Fitting a nanobody to the C-terminal domain of FlgA

A phenylalanine stands out at this site, on a strand that also carries an isoleucine and an arginine. The target is the C-terminal domain of FlgA, a flagellar P-ring formation protein from Pseudomonadota, and the binder is a nanobody. All structures and outcomes here are predictions from computer models, not measurements.

Target sequence: MRAPAVPVGAATVVTMPVAKGPPVIKRGDPVLIEAASDGFQISREGIAMGDAAVGARLLVKVGDTRTPVQAIAIADGRATLPGWGQ

Starting nanobody: QVQLVETGGGSVQAGDSLTLSCAASERLSDSNPMGWYRQVPGKEREPVAALSGILGYTNYADSVEGRFTISRDNAKNTMYLRMSSLKPEDTAVYYCAAYEFSGSGIHPRYWGQGTQVTVSS

Predicted complex (target, then binder):
Amino acid sequence: MRAPAVPVGAATVVTMPVAKGPPVIKRGDPVLIEAASDGFQISREGIAMGDAAVGARLLVKVGDTRTPVQAIAIADGRATLPGWGQ
Amino acid sequence: QVQLVETGGGSVQAGDSLTLSCAASERLSDSNPMGWYRQVPGKEREPVAALSGILGYTNYADSVEGRFTISRDNAKNTMYLRMSSLKPEDTAVYYCAAYEFSGSGIHPRYWGQGTQVTVSS
């Protein structure tokens, strides 16, 4: 008996792509954005505007600014800036 | 446009204490990162201390850790650098700065005009 996987008439087993991990940041969560600047680790709190698993991008509302910051989730409630390491 | 004004510089003897103030022209968010830099003539401006986050995470250059304390009074829209056990090598122009987030990182964006600190032997 062939292993069933999907409701398709062919006897082909279709494996779903690897599911993304669960979000480590959810919309409305407090988020700490961290980045290096001149050898210091500089942080700022914001509020997540969407869900993100580790490595996913999300927008974060920061302070009184009207322009959200784009960040990358790195851990529960923590994010960094895209492509930055100084 | 944010304007920053440093005060509190002066001439002191080695071992003395001095407190610098940095007042902002506009109210900044309570979590807006800020810092102190210093520059000796002929050298690049170097980081001294930074304060970030609502909880007040601090960073210090190795050369000043244990002697300098950065703080912020959000009600007065003012940041401070308390400098104790001053040494002649602390002689420099001290600048306060406010950081700005951008797509490429977080960097000091707004600078004060600087205040001179001179420490004599």

Residues are numbered sequentially along each chain, not by an antibody scheme. Every swap is made in the nanobody, and each variant is built on and compared with the baseline, the best design so far.

1. In CDR3, F101 rests against target I33, R44, V69 and L81, while I106 lies on target A35 and I42 and hydrogen-bonds through its backbone to S37. Would F101M/I106L bind better or worse than the baseline? Prediction: Far worse. The model finds no reliable placement for the nanobody. Both swaps stay hydrophobic, so shape may matter here, but neither can be blamed alone.

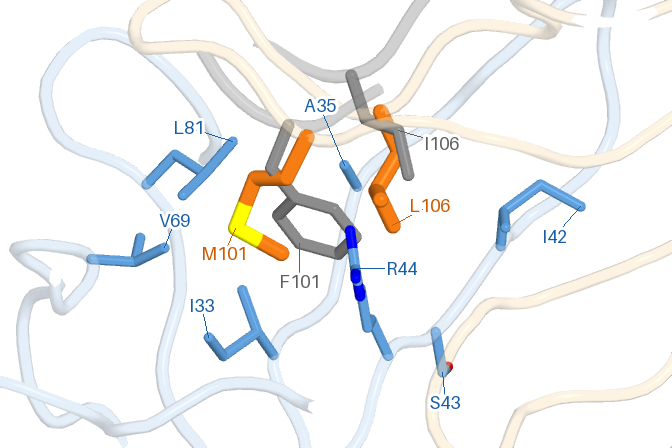
F101M/I106L near target I33, A35, I42 and V69, with old side chains gray, new ones orange and target residues blue. Only one of the repeated predictions is pictured each time, with dashes for its possible hydrogen bonds; the text goes by what most predictions agree on, which may be fewer bonds.

2. What is the expected outcome of F101Y, which adds a hydroxyl to the ring lying among target I33, R44, V69 and L81? Prediction: Binding is likely much impaired, and no convincing complex emerges. This largely nonpolar patch may offer neither room nor a partner for the hydroxyl.

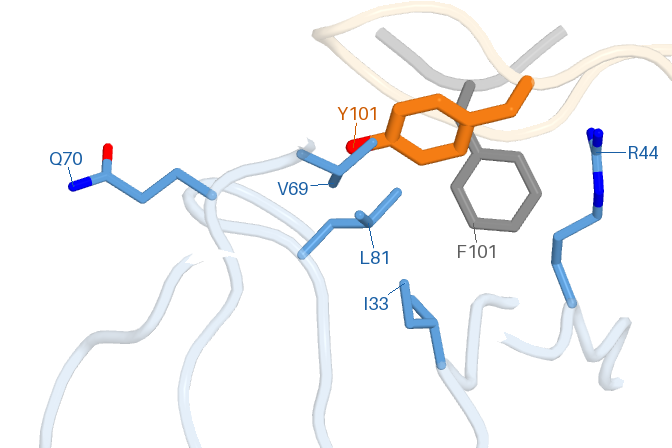
F101Y beside target I33, R44, V69 and L81.

3. In CDR3, S104 grazes target W84, and G105 grazes L81 and W84. Is S104R/G105S worth making for tighter binding? Prediction: No, it probably binds worse. R104 and the binder's G103 backbone hydrogen-bond to target Q70, but R104 also comes close to target R57, and CDR2 loses contacts with S43 and E45. Repulsion between the arginines or a stiffer loop could be responsible.

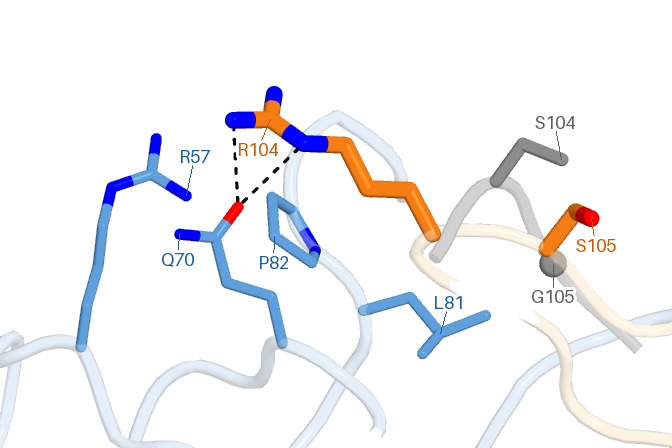
S104R/G105S near target R57, Q70 and L81, with the old binder laid onto the new pose.

4. N59 in CDR2 sits against target F40. Does the binder attach better after N59I? Prediction: No, far less well, with no dependable pose. Isoleucine seems a natural neighbor for an aromatic ring, but its branched shape may fit badly, and it cannot hydrogen-bond as an amide can.

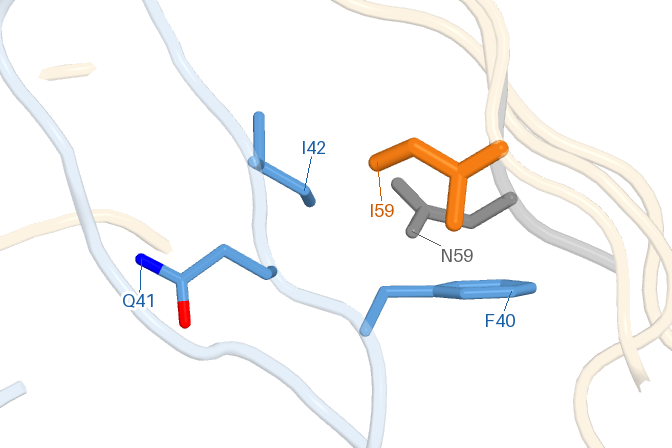
N59I beside target F40, Q41 and I42.

5. Y99 in CDR3 leans on target S37 and I42. Would Y99Q bind better or worse? Prediction: Far worse. The model cannot settle on a complex. Glutamine keeps some polarity but probably cannot replace the broad ring face against I42.

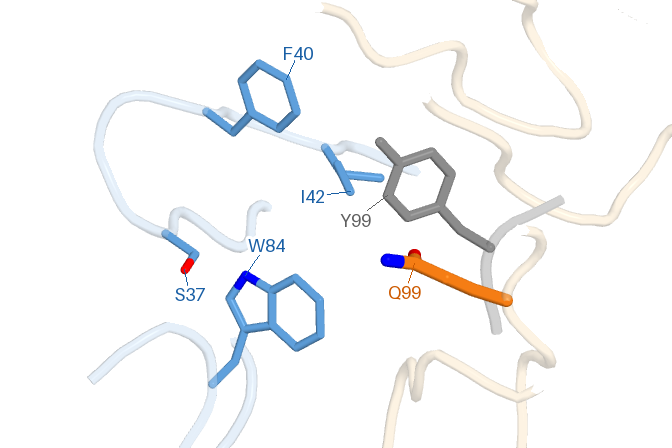
Y99Q near target S37, F40 and I42.

6. G53 in CDR2 shares a backbone-to-backbone hydrogen bond with target S43. What should be expected of G53K? Prediction: Binding is likely impaired, and the pose is uncertain. Glycine allows close approach and unusual backbone angles, either of which a lysine might disturb.

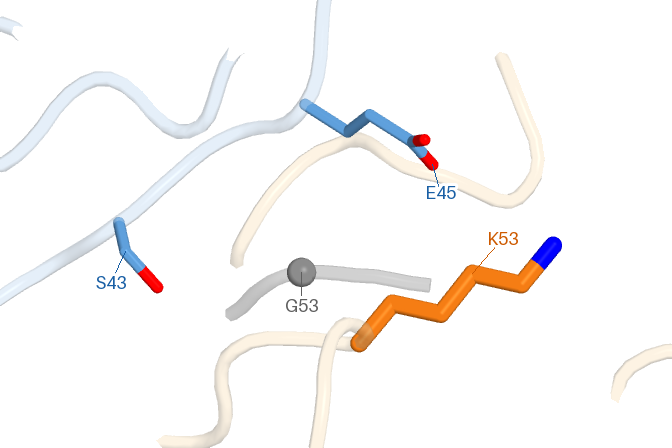
G53K beside target S43 and E45.

7. L55 in CDR2 only brushes target E45, as H107 in CDR3 does target S37. Is L55E/H107D worth synthesizing? Prediction: Yes, it likely binds better, and it becomes the baseline. D107 hydrogen-bonds to S37, while E55 still has little contact with E45. Binder F101 gains target V62, and I106 slips off A35. A carboxylate suits a serine hydroxyl, so the new bond is a plausible cause, though the swaps are not tested separately.

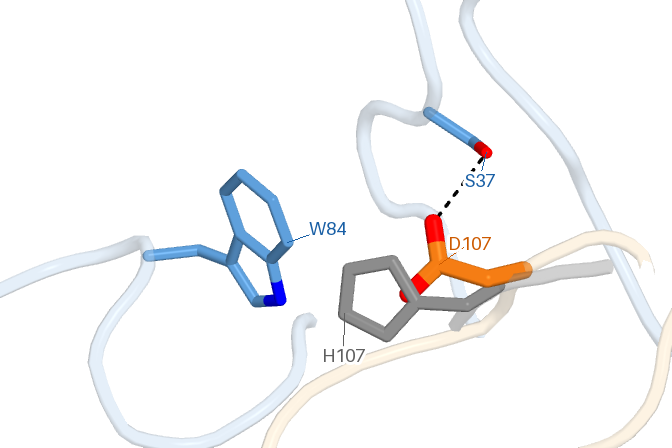
H107D near target S37 and W84.

8. In this baseline, N59 touches target F40 and also hydrogen-bonds to the backbone of Q41. Does N59T make the binder hold on better? Prediction: No, it holds less well. T59 keeps the F40 contact but loses the bond, probably because its hydroxyl cannot reach as far as the amide.

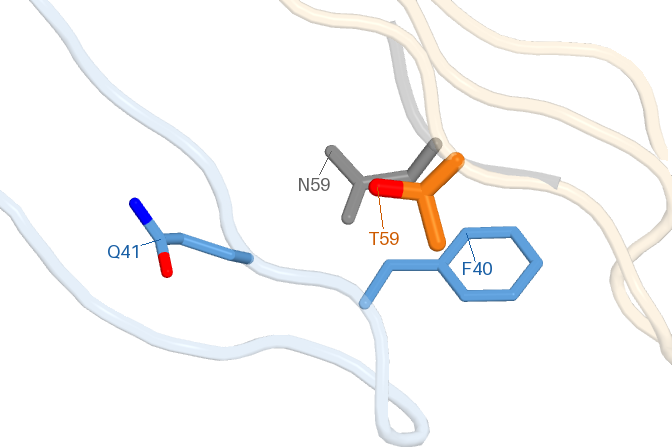
N59T beside target F40 and Q41.

9. N32 in CDR1 now makes only glancing contact with target R44. Would N32V bind better or worse? Prediction: Better, and the swap is carried forward. V32 is just as marginal to R44, so the contacts do not explain the gain.

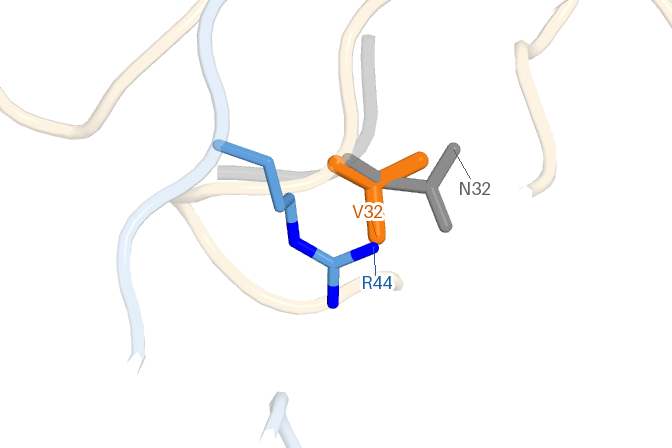
N32V near target R44.

10. What is the outlook for Y99L, at a CDR3 position whose ring now rests on target I42? Prediction: Binding is likely much impaired, with no trustworthy pose. Since both glutamine and leucine fare badly, the size or flatness of tyrosine seems to count for more than hydrophobicity alone.

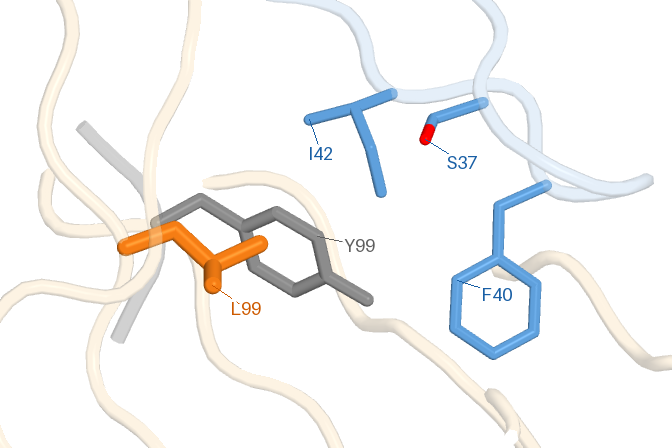
Y99L near target S37, F40 and I42.

11. Binder F101 currently contacts target I33, R44, V62, V69 and L81. Is F101I worth making? Prediction: Yes, it likely binds better, and it joins the baseline. I101 gives up L81 but keeps the rest, and binder I106 regains target A35. A compact, branched hydrocarbon may nest better among these aliphatic side chains and let the loop settle.

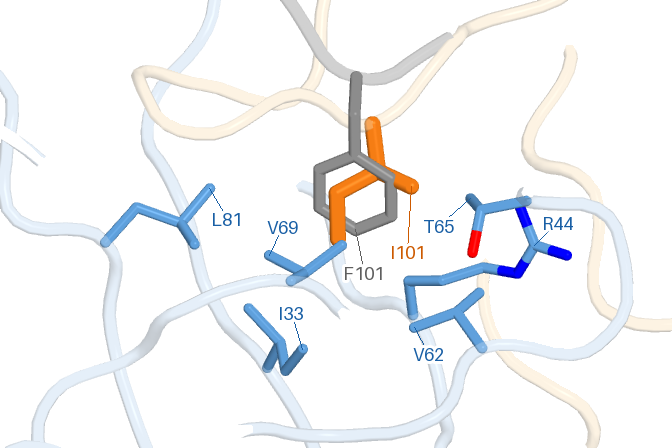
F101I among target I33, R44, V62, V69 and L81.

12. Binder I106 lies against target I33, A35 and I42, its backbone bonded to S37. Does attachment improve with I106Y? Prediction: No, it weakens. Y106 hydrogen-bonds to the backbones of target I33 and R44 and reaches S43 and L81. However, binder I101 shifts from I33 and R44 toward L81, and binder S31 loses its backbone bond to R44. The larger ring appears to win its contacts by displacing its neighbors.

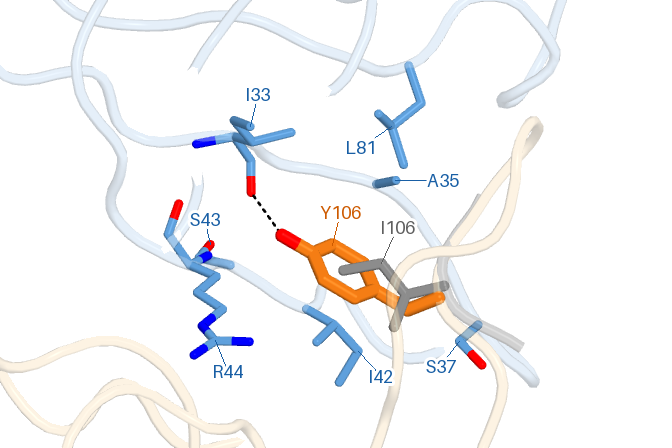
I106Y among target I33, A35, I42, R44 and L81.

13. Binder S104 skims target L81 and G83, while I106 covers I33, A35 and I42. Would S104G/I106E bind better or worse? Prediction: Far worse, and no credible complex forms in the model. Burying a charge on nonpolar residues is the likelier cost, although the glycine may also loosen the loop.

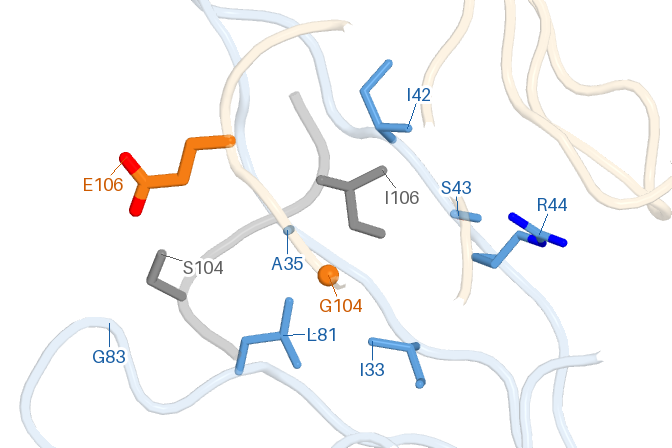
S104G/I106E near target I33, A35, I42 and G83, with the variant laid onto the earlier pose.

14. Binder I101 sits among target I33, R44, V62 and V69. What is expected from I101Y? Prediction: Binding is likely much impaired. Y101 keeps R44 and V69 and reaches L81, but leaves I33 and V62. Binder I106 trades A35 for L81, and a new bond from the E55 backbone to target E45 does not compensate. As in variant 2, tyrosine seems too long or too polar for this patch.

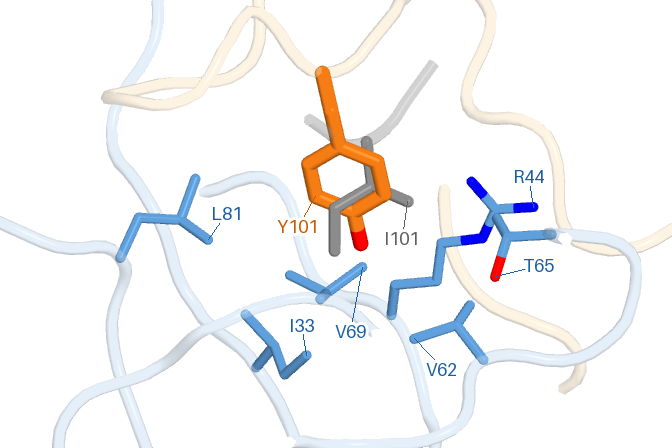
I101Y among target I33, R44, V62, V69 and L81.

15. P33 in CDR1 presses on target I42 and R44. Is P33A worth synthesizing? Prediction: Probably not; binding looks about the same, so proline stays. A33 only grazes I42 and S43. Binder S31 and G53 lose their backbone bonds to the target and S52 leaves I42, while I106 gains S43. The contacts do not show why these losses cost so little.

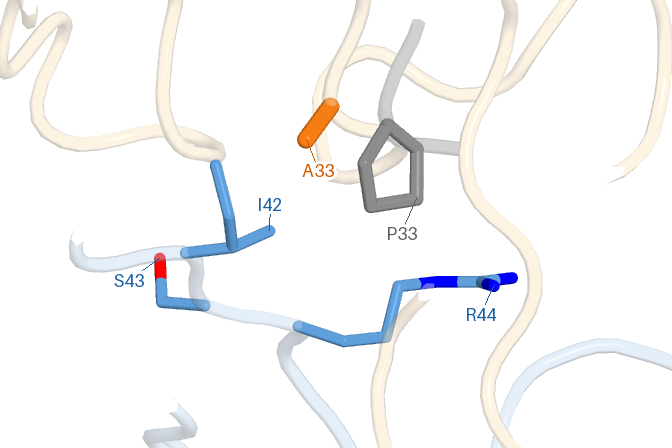
P33A beside target I42, S43 and R44.

16. Does the binder attach better after Y99G, which removes the side chain resting on target I42? Prediction: No, far less well, and its placement is unresolved. Losing the ring probably leaves a gap over I42 and may also deprive CDR3 of support.

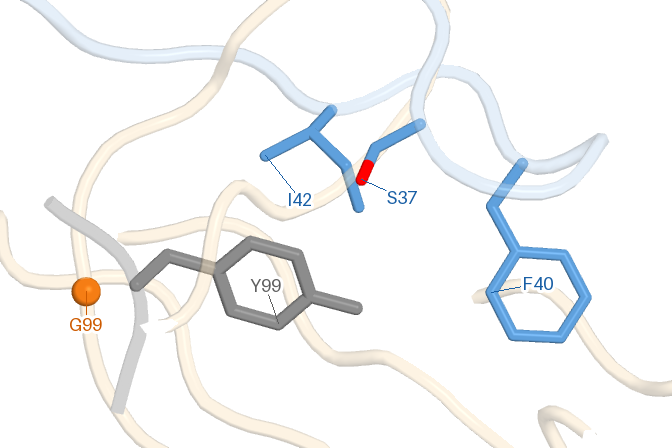
Y99G near target S37, F40 and I42, with the variant laid onto the earlier pose.

17. Binder N59 still meets target F40 and the Q41 backbone. Would N59W bind better or worse? Prediction: Far worse. W59 touches F40 but lacks the bond to Q41. Binder I106 gains S43, yet P47 leaves target D38, and the bonds from G53 to S43 and from D107 to S37 disappear. The bulky indole probably pushes the interface out of alignment.

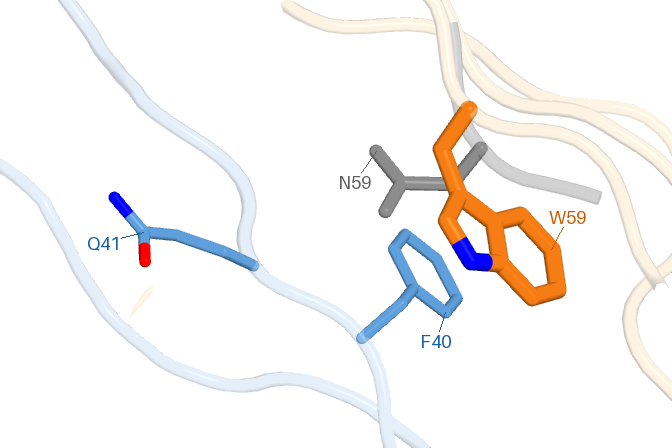
N59W beside target F40 and Q41.

The best design overall is variant 11, which carries N32V/L55E/F101I/H107D. It is predicted to bind far better than the starting nanobody, and its interface is modelled with confidence.

Final nanobody: QVQLVETGGGSVQAGDSLTLSCAASERLSDSVPMGWYRQVPGKEREPVAALSGIEGYTNYADSVEGRFTISRDNAKNTMYLRMSSLKPEDTAVYYCAAYEISGSGIDPRYWGQGTQVTVSS

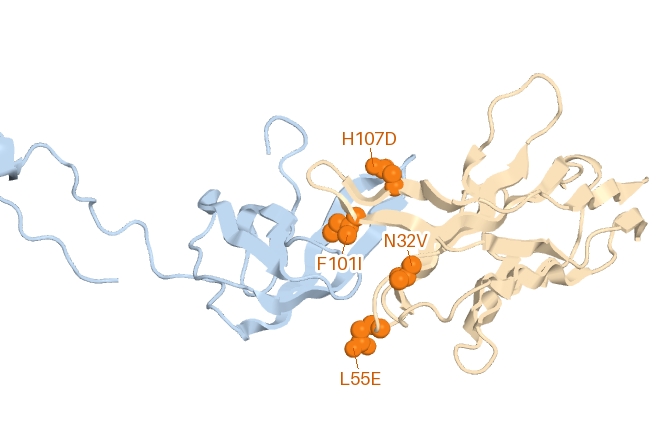
The whole final complex, with the target pale blue, the binder pale orange and the side chains that differ from the start as orange spheres.

What does this target want from a binder? The predictions favor closely fitted nonpolar contacts bordered by hydrogen bonds. In CDR3, that means isoleucine at 101 against target I33, V62 and V69, isoleucine at 106 over I33, A35 and I42, and tyrosine at 99 on I42. Aspartate at 107 supplies a bond to target S37, though it is tested only alongside E55. Valine at 32 is favored for unclear reasons, and position 33 accepts proline or alanine.

In CDR2, the predictions favor glycine at 53, next to the target's S43 backbone, and asparagine at 59, which both touches F40 and bonds to the Q41 backbone. Other contacts in the model are never varied: binder Y37, P47 and A50 against target D38 and F40, S31 against R44, and S52, I54 and Y57 against S43, E45 and L32 respectively.

The predictions argue against tyrosine at 101 or 106, against shrinking Y99, and against replacing G53 with lysine or N59 with a branched or bulky residue. On the weaker evidence of paired swaps, they also discourage a charge at 106 and a positive residue near target R57. Extra contacts made by a larger side chain are not favored when they dislodge those already in place.